The surface this antibody covered was mostly helical, mixing exposed leucines and a valine with glutamines and charged side chains, and it ran onto neighbouring strands and loops. It belonged to a DUF370 domain-containing protein from Thermaerobacter, and the sequence used may represent one domain of it.

Target sequence: MFLHIGSDAILPCREIVAILDAELLRHSQAVRDLVALQQLEKRVTDLSGGQPRSIVVADRGIFLSPISVLTLRRRGNVLLTEGTAPAR

Starting antibody Fv: VH: QVQLQESGPGLVAPSQSLSITCTVSGFSLTSYTVNWVRQPPGKGLEWLGMITSVGRTAYNSALKSRLSISKDNSKSQVFLKMNSLHTDDTARYYCARDDPMALLYWGQGTTVTVSS VL: DIVLTQSPASLSASVGETVTITCRASGNVSIFLAWYQQKQGKSPQLLVYYAKYLADGVPSRFSGSGSGTQYSLKINSLQPDDFGSYYCQHTSAGSTFGGGTKLEIK

Predicted complex (target, then binder):
Amino acid sequence: MFLHIGSDAILPCREIVAILDAELLRHSQAVRDLVALQQLEKRVTDLSGGQPRSIVVADRGIFLSPISVLTLRRRGNVLLTEGTAPAR
Amino acid sequence: QVQLQESGPGLVAPSQSLSITCTVSGFSLTSYTVNWVRQPPGKGLEWLGMITSVGRTAYNSALKSRLSISKDNSKSQVFLKMNSLHTDDTARYYCARDDPMALLYWGQGTTVTVSS
Amino acid sequence: DIVLTQSPASLSASVGETVTITCRASGNVSIFLAWYQQKQGKSPQLLVYYAKYLADGVPSRFSGSGSGTQYSLKINSLQPDDFGSYYCQHTSAGSTFGGGTKLEIK
Repeated sequence: MFLHIGSDAILPCREIVAILDAELLRHSQAVRDLVALQQLEKRVTDLSGGQPRSIVVADRGIFLSPISVLTLRRRGNVLLTEGTAPAR
Repeated sequence: QVQLQESGPGLVAPSQSLSITCTVSGFSLTSYTVNWVRQPPGKGLEWLGMITSVGRTAYNSALKSRLSISKDNSKSQVFLKMNSLHTDDTARYYCARDDPMALLYWGQGTTVTVSS
Repeated sequence: DIVLTQSPASLSASVGETVTITCRASGNVSIFLAWYQQKQGKSPQLLVYYAKYLADGVPSRFSGSGSGTQYSLKINSLQPDDFGSYYCQHTSAGSTFGGGTKLEIK
């Protein structure tokens, strides 16, 4: 199962650790620390053209997404409920 | 109250080494990154490097071969060492705390003159 | 390494005027750009972080904008206290400052 996180970028849902509001860049030192550490590893990708609405934290790094947290979480819930059909 | 204060040698001869100590108070070095920045007289700011809360370092690529940044968390001190000094290394040297979006708190700076 | 080119290098303006200082990056720095003010003989002070947010206590006549490779600092209704030097900085590992802009009273 995959989640579209902006532009033509997709991530496997299992690699997503958290989906955070971009306003946390202003309000949370912990979020800024996380982003800064990933920048040291060159693992921050801006998909938003400098206008992020959410921060997608994944195993491979951080993605600044133009898509709101609510929309991304709704997309993830739809994928999980539709993609969780029992294996045979 | 967050404070940073630089202490350095003032005057140093060319080819020698520079050592500057940044003493911090009001925060823990285990929680914040500290950066070093210098400013030659009448010129702009030049980033030198940083040391993270966990002790990882990064350096200005043009100066990397001559720079070393370390810290002692228990003494609340960050150290800058620069080898093989030139007269062009004459500058005011600052340490600053990274609030990891930008350098919010700066020391007063210490002037180092490299002259024979 | 990313190079930041500020323009103009210097400018003269009168109290009450509006000025704009630009910072051009040699590569995409996204939102990770800050602006500093430095008055003669003093340490730099943060004005703007993440390209557009004002640091606490900075008057609203300052504003930052831009994304990608092109960024601006705008100062509306210049006050006597605004004269000095201004620097942009990208705020990632391997950080770099722009060359600075001196803003002088006309």

Every structure here was computed, and every binding outcome was inferred from those models rather than measured. Numbering runs sequentially along each chain. Antibody residues are marked heavy or light, and all others belong to the target.

Round 1 tried heavy Tyr32Arg + light Phe32Tyr. Heavy Tyr32 had rested against target Gln29, and light Phe32 against Val35, Gln39 and Leu64. Predicted affinity fell sharply. The antibody could not be placed on the target with confidence, so no contacts showed whether the new charge or the new hydroxyl was responsible.

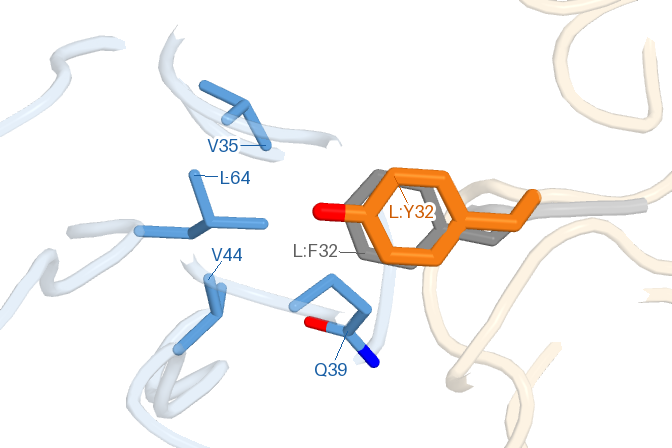
Light Phe32Tyr beside target Val35, Gln39, Val44 and Leu64, with the old side chain gray, the new one orange and target residues blue. These views use one predicted model apiece and draw its polar contacts as dashes; the text goes by what most predictions agree on, which may be fewer bonds.

Round 2 paired heavy Arg56Tyr + light Tyr50Ile. The arginine had lain against Leu40 and formed a salt bridge with Glu41, while the tyrosine touched Leu25. The pair was predicted to diminish binding greatly, and no reliable complex emerged. Losing either the charge pair or the broad aromatic contact could have been costly.

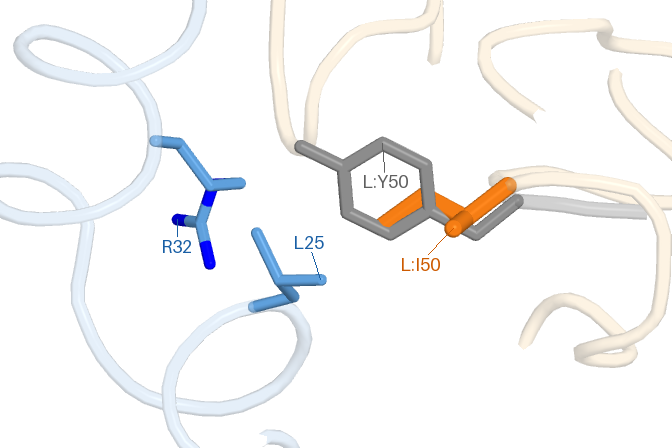
Light Tyr50Ile with target Leu25 and Arg32.

In round 3, heavy Arg56Lys + light Ser92Asp changed the same arginine and a serine that grazed Gln39. Predicted affinity fell. The lysine sat against Leu37, without the Glu41 bridge, and the aspartate leaned on Gln39. The heavy chain gained contacts with Gln29 and Asp33, but heavy Met50 left Leu40. A looser hold around Leu40 may have outweighed those gains, though either substitution could have caused it.

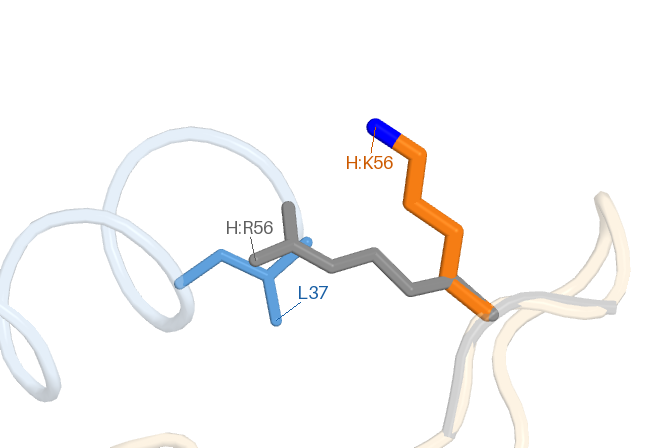
Heavy Arg56Lys near target Leu37, with the old antibody overlaid on the new pose.

Round 4 brought light Phe32Trp + light Gly94Pro. The phenylalanine had covered Val35, Gln39 and Leu64, and the glycine had no lasting target contact. Predicted affinity rose, making this the best design so far. The tryptophan met Val35, Gln39 and Val44, and light Ser92 gained a hydrogen bond to Gln39. The larger ring may have filled this largely nonpolar patch better, while the proline, still without a steady contact, may have stiffened its loop. Both were carried forward.

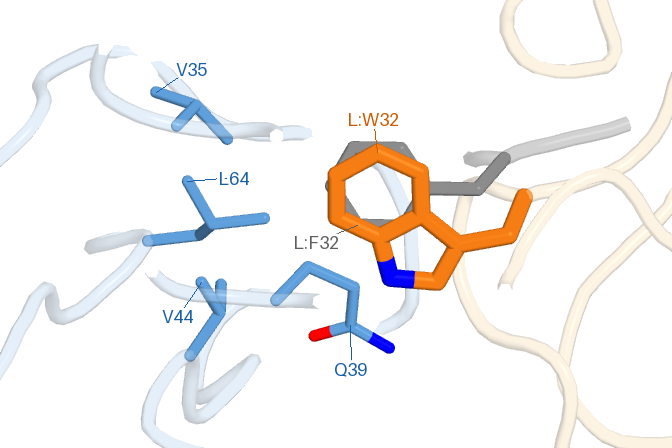
Light Phe32Trp among target Val35, Gln39, Val44 and Leu64.

Round 5 tested light Ser30Trp, replacing a serine that nestled against Asp46 and hydrogen-bonded to it. Predicted affinity fell steeply, and the binding position became uncertain. A bulky ring probably could not reproduce the close fit of a small hydroxyl to a carboxylate.

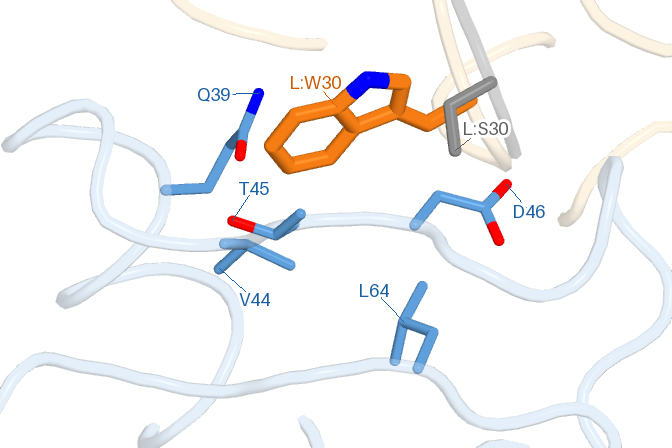
Light Ser30Trp overlaid on the earlier pose, near target Gln39, Val44, Thr45, Asp46 and Leu64.

Round 6 combined heavy Tyr32Phe + light Tyr49Ser. Heavy Tyr32 by now both touched and hydrogen-bonded to Gln29, while light Tyr49, in the framework, only brushed Arg26. The result was a large fall in predicted affinity. Phenylalanine stayed on Gln29 without the hydrogen bond, and the serine found no stable partner. Heavy Asp99 traded its backbone hydrogen bond to Arg32 for a salt bridge. The framework ring may have supported nearby loops, although the contacts did not establish this.

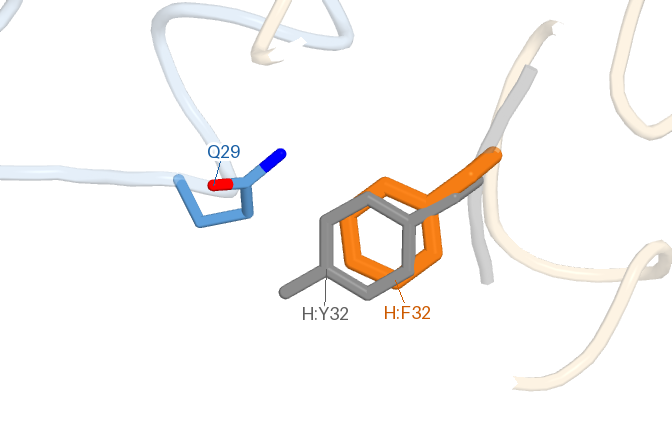
Heavy Tyr32Phe beside target Gln29.

In round 7, light Tyr50Arg replaced a ring lying against Leu25 and Arg32. This was predicted to diminish binding severely. No dependable arrangement was found, but a likely explanation was that arginine gave up a flat packing surface and brought positive charge near target Arg26 and Arg32.

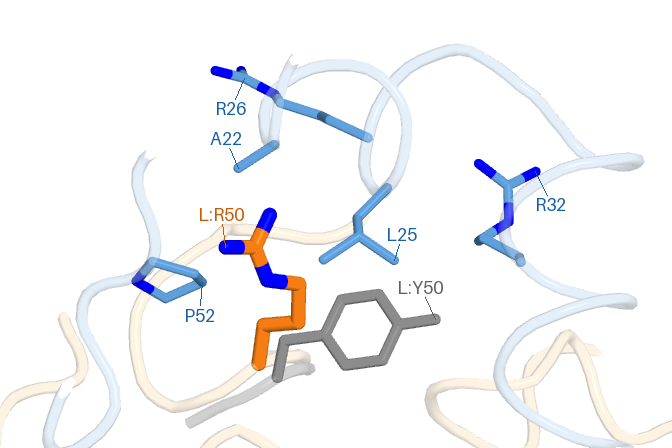
Light Tyr50Arg with target Ala22, Leu25, Arg26, Arg32 and Pro52.

Round 8 made the substitution light Ile31Ser, where isoleucine had fitted against Gly50, Pro52 and Leu64. Predicted affinity fell a long way. Serine hydrogen-bonded to the Gly50 backbone but lost the other partners, and the antibody shifted, with heavy-chain contacts appearing at Leu37. A new polar bond apparently could not replace the nonpolar bulk that had helped seat the antibody.

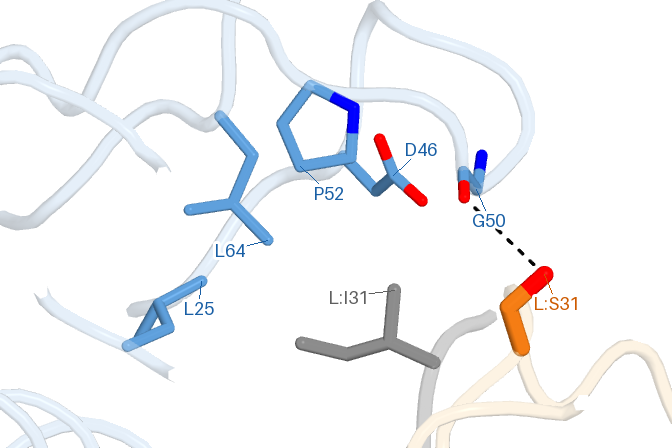
Light Ile31Ser with target Leu25, Asp46, Gly50, Pro52 and Leu64.

Round 9 tried heavy Asp99Glu + light Ser92Asn. The aspartate had made a backbone hydrogen bond to Arg32, and the serine had touched and hydrogen-bonded to Gln39. Together they were predicted to diminish binding greatly. Both bonds disappeared, though asparagine still touched Gln39. The antibody moved, gaining contacts at Asp33 while heavy Tyr32 left Gln29 and heavy Met50 left Leu40. The larger asparagine may have fitted poorly, but its effect was not isolated.

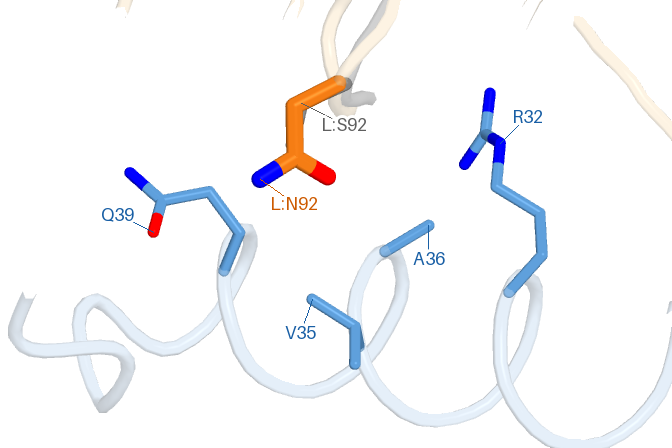
Light Ser92Asn near target Arg32, Val35, Ala36 and Gln39, with the old antibody overlaid on the new pose.

Round 10, heavy Tyr32Phe + light Ser92Gly, changed residues that hydrogen-bonded to Gln29 and Gln39, respectively. Predicted affinity held about level, and the pair was not kept. Both bonds were lost, along with contacts from heavy Asp99 and heavy Pro100, but heavy Thr52, heavy Val54 and heavy Arg56 gathered on Leu37, perhaps compensating. That tolerance made light Tyr49Ser the likelier cause of the fall in round 6.

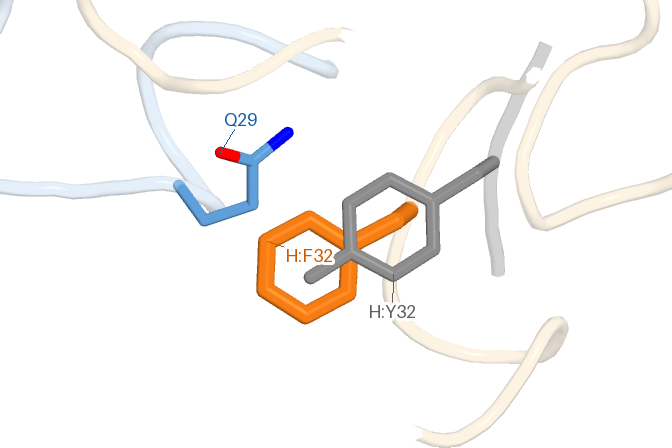
Heavy Tyr32Phe and target Gln29.

Round 11 tested heavy Met101His, at a methionine that had leaned on Arg32. It was predicted to boost binding and joined the best design so far. Histidine lay against Val35 and hydrogen-bonded to Gln39, while light Trp32 picked up Leu64 and light Tyr50 picked up Arg26. A compact ring with polar nitrogens seemed well suited to a spot where a valine and a glutamine sat together.

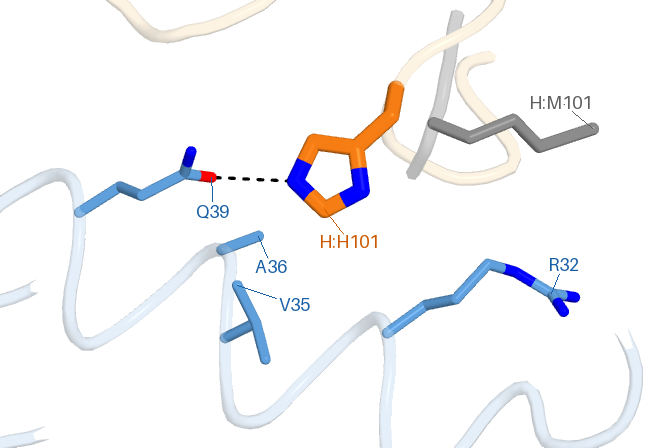
Heavy Met101His with target Arg32, Val35, Ala36 and Gln39.

Round 12 took heavy Arg56Lys alone, at the arginine contacting Leu40 and Glu41. Predicted affinity was essentially unchanged, and arginine stayed. Lysine preserved both the packing and the salt bridge, presumably because it too has a long stem and a positive tip. This cast suspicion on light Ser92Asp in round 3, although the surrounding design had since changed.

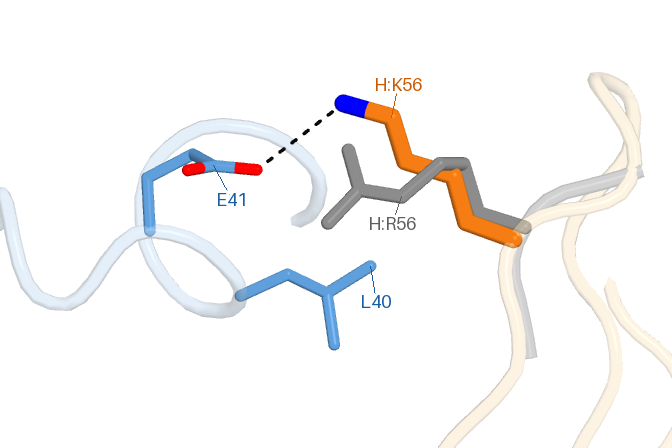
Heavy Arg56Lys beside target Leu40 and Glu41.

Round 13 paired light Lys52Thr + light Tyr53Asn. The lysine had skimmed Gln51, and the tyrosine had rested on Arg26. Predicted affinity fell sharply. Threonine still skimmed Gln51, but asparagine scarcely reached Arg26. Light Tyr50 also lost Arg26, and heavy Tyr32 lost its bond to Gln29. Aromatic rings pack well against arginine, so removing one was a plausible cause.

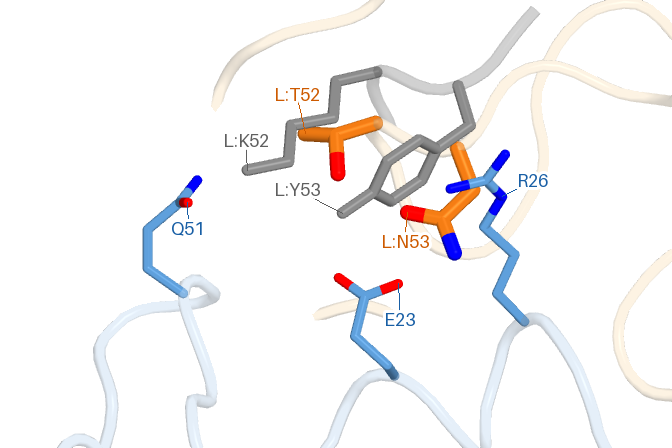
Light Lys52Thr + light Tyr53Asn with target Glu23, Arg26 and Gln51.

In round 14, heavy Asp99Thr + light Ile31Pro replaced the aspartate bonded to Arg32 and the isoleucine on Gly50, Pro52 and Leu64. A steep fall in predicted affinity followed. Both new residues made only glancing contacts, and the heavy chain slid toward Leu37, losing hydrogen bonds to Gln29. Proline, like serine before it, probably lacked isoleucine's reach, though the threonine may have contributed.

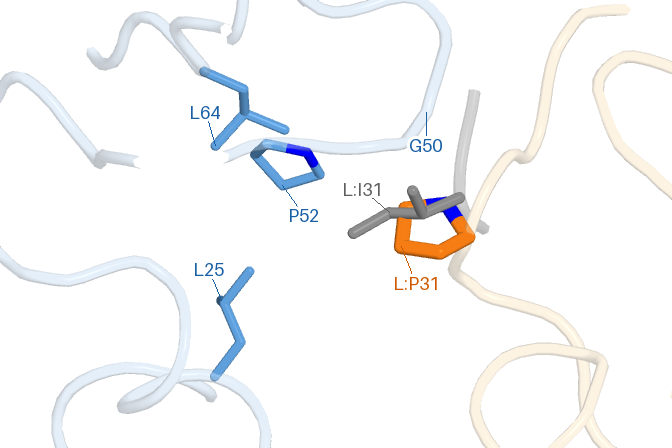
Light Ile31Pro with target Leu25, Gly50, Pro52 and Leu64.

Round 15 combined light Tyr50Ile + light Ser92Gly. The tyrosine had spanned Leu25 and Arg26, and the serine had hydrogen-bonded to Gln39. The combination was predicted to diminish binding heavily. Isoleucine kept only Arg26, glycine lost the bond, and heavy-chain contacts moved from Gln29 and Leu40 toward Asp33 and Leu37. Since the glycine had been tolerated in round 10, the missing ring was the stronger suspect.

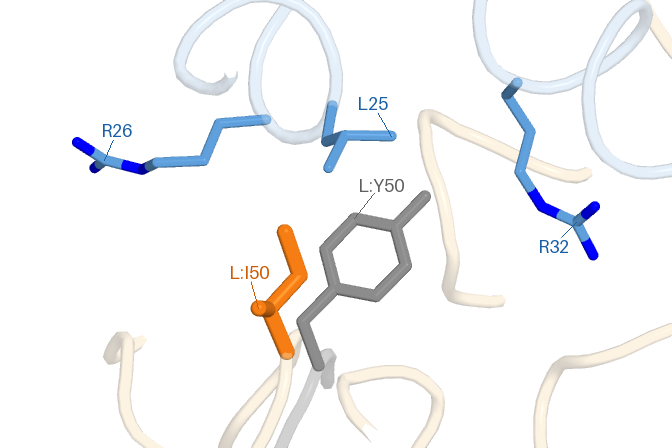
Light Tyr50Ile near target Leu25, Arg26 and Arg32.

Round 16 tried heavy Asp99Glu + light Ala93Pro. The aspartate had its backbone bond to Arg32, and the alanine only just reached Leu40. Predicted affinity rose, and both entered the best design so far. Glutamate retained the bond, while proline settled against Leu40 and gained a backbone hydrogen bond with Lys42. The new contacts suggested that the proline ring suited the exposed leucine, but neither substitution was tested alone.

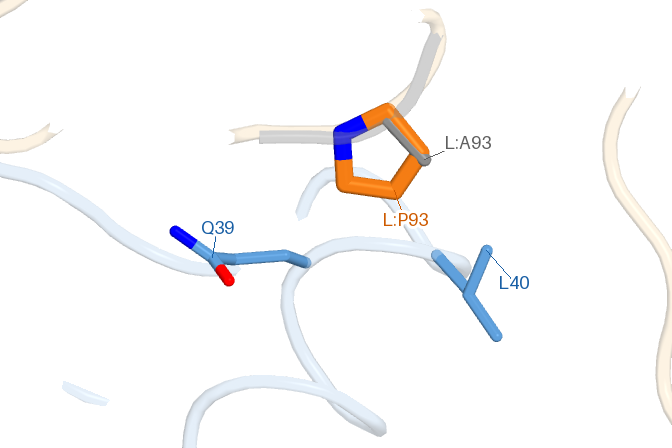
Light Ala93Pro beside target Gln39 and Leu40.

Round 17 tested heavy Ser31Asp, where serine had a backbone hydrogen bond to Gln29. Predicted affinity barely moved, and serine was retained. Aspartate made the same bond, which apparently depended little on the side chain.

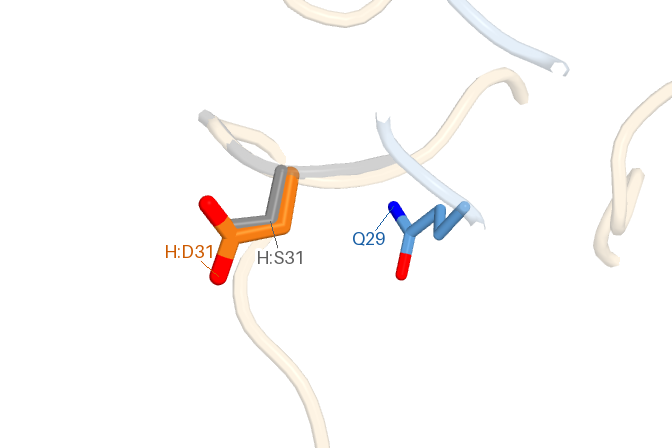
Heavy Ser31Asp beside target Gln29.

The best design overall came from round 16, with predicted affinity far above that of the start. It carried heavy Asp99Glu + heavy Met101His + light Phe32Trp + light Ala93Pro + light Gly94Pro, and its interface was modelled with confidence.

Final sequence: VH: QVQLQESGPGLVAPSQSLSITCTVSGFSLTSYTVNWVRQPPGKGLEWLGMITSVGRTAYNSALKSRLSISKDNSKSQVFLKMNSLHTDDTARYYCARDEPHALLYWGQGTTVTVSS VL: DIVLTQSPASLSASVGETVTITCRASGNVSIWLAWYQQKQGKSPQLLVYYAKYLADGVPSRFSGSGSGTQYSLKINSLQPDDFGSYYCQHTSPPSTFGGGTKLEIK

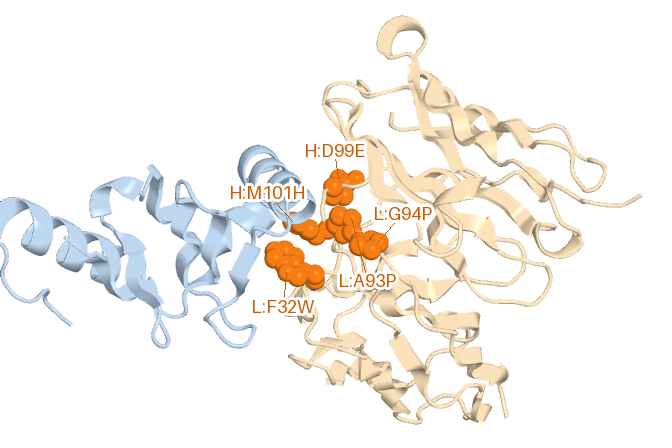
The whole final complex, with the target pale blue, the antibody pale orange and side chains that differ from the start as orange spheres.

Against this target, the predictions favored close nonpolar packing with well-placed polar partners. Around Val35 and Gln39, that meant histidine at heavy 101 and tryptophan at light 32, the latter introduced with proline at light 94. Pro52 and Leu64 were best served by isoleucine at light 31. Leu40 was covered by heavy Met50 and by light Pro93, which arrived with heavy Glu99, while either arginine or lysine at heavy 56 paired with Glu41. Tyrosines at light 49, 50 and 53 suited the Leu25 and Arg26 patch, and a small serine at light 30 suited Asp46.

The predictions argued against removing those tyrosine rings, shortening light 31 or putting a bulky ring at light 30. Aspartate and asparagine at light 92 also looked unfavorable, though both were tried only in pairs. New contacts at Asp33 or Leu37 never accompanied a rise in predicted affinity, and the favored designs were those that added contacts while keeping the antibody in its original seat.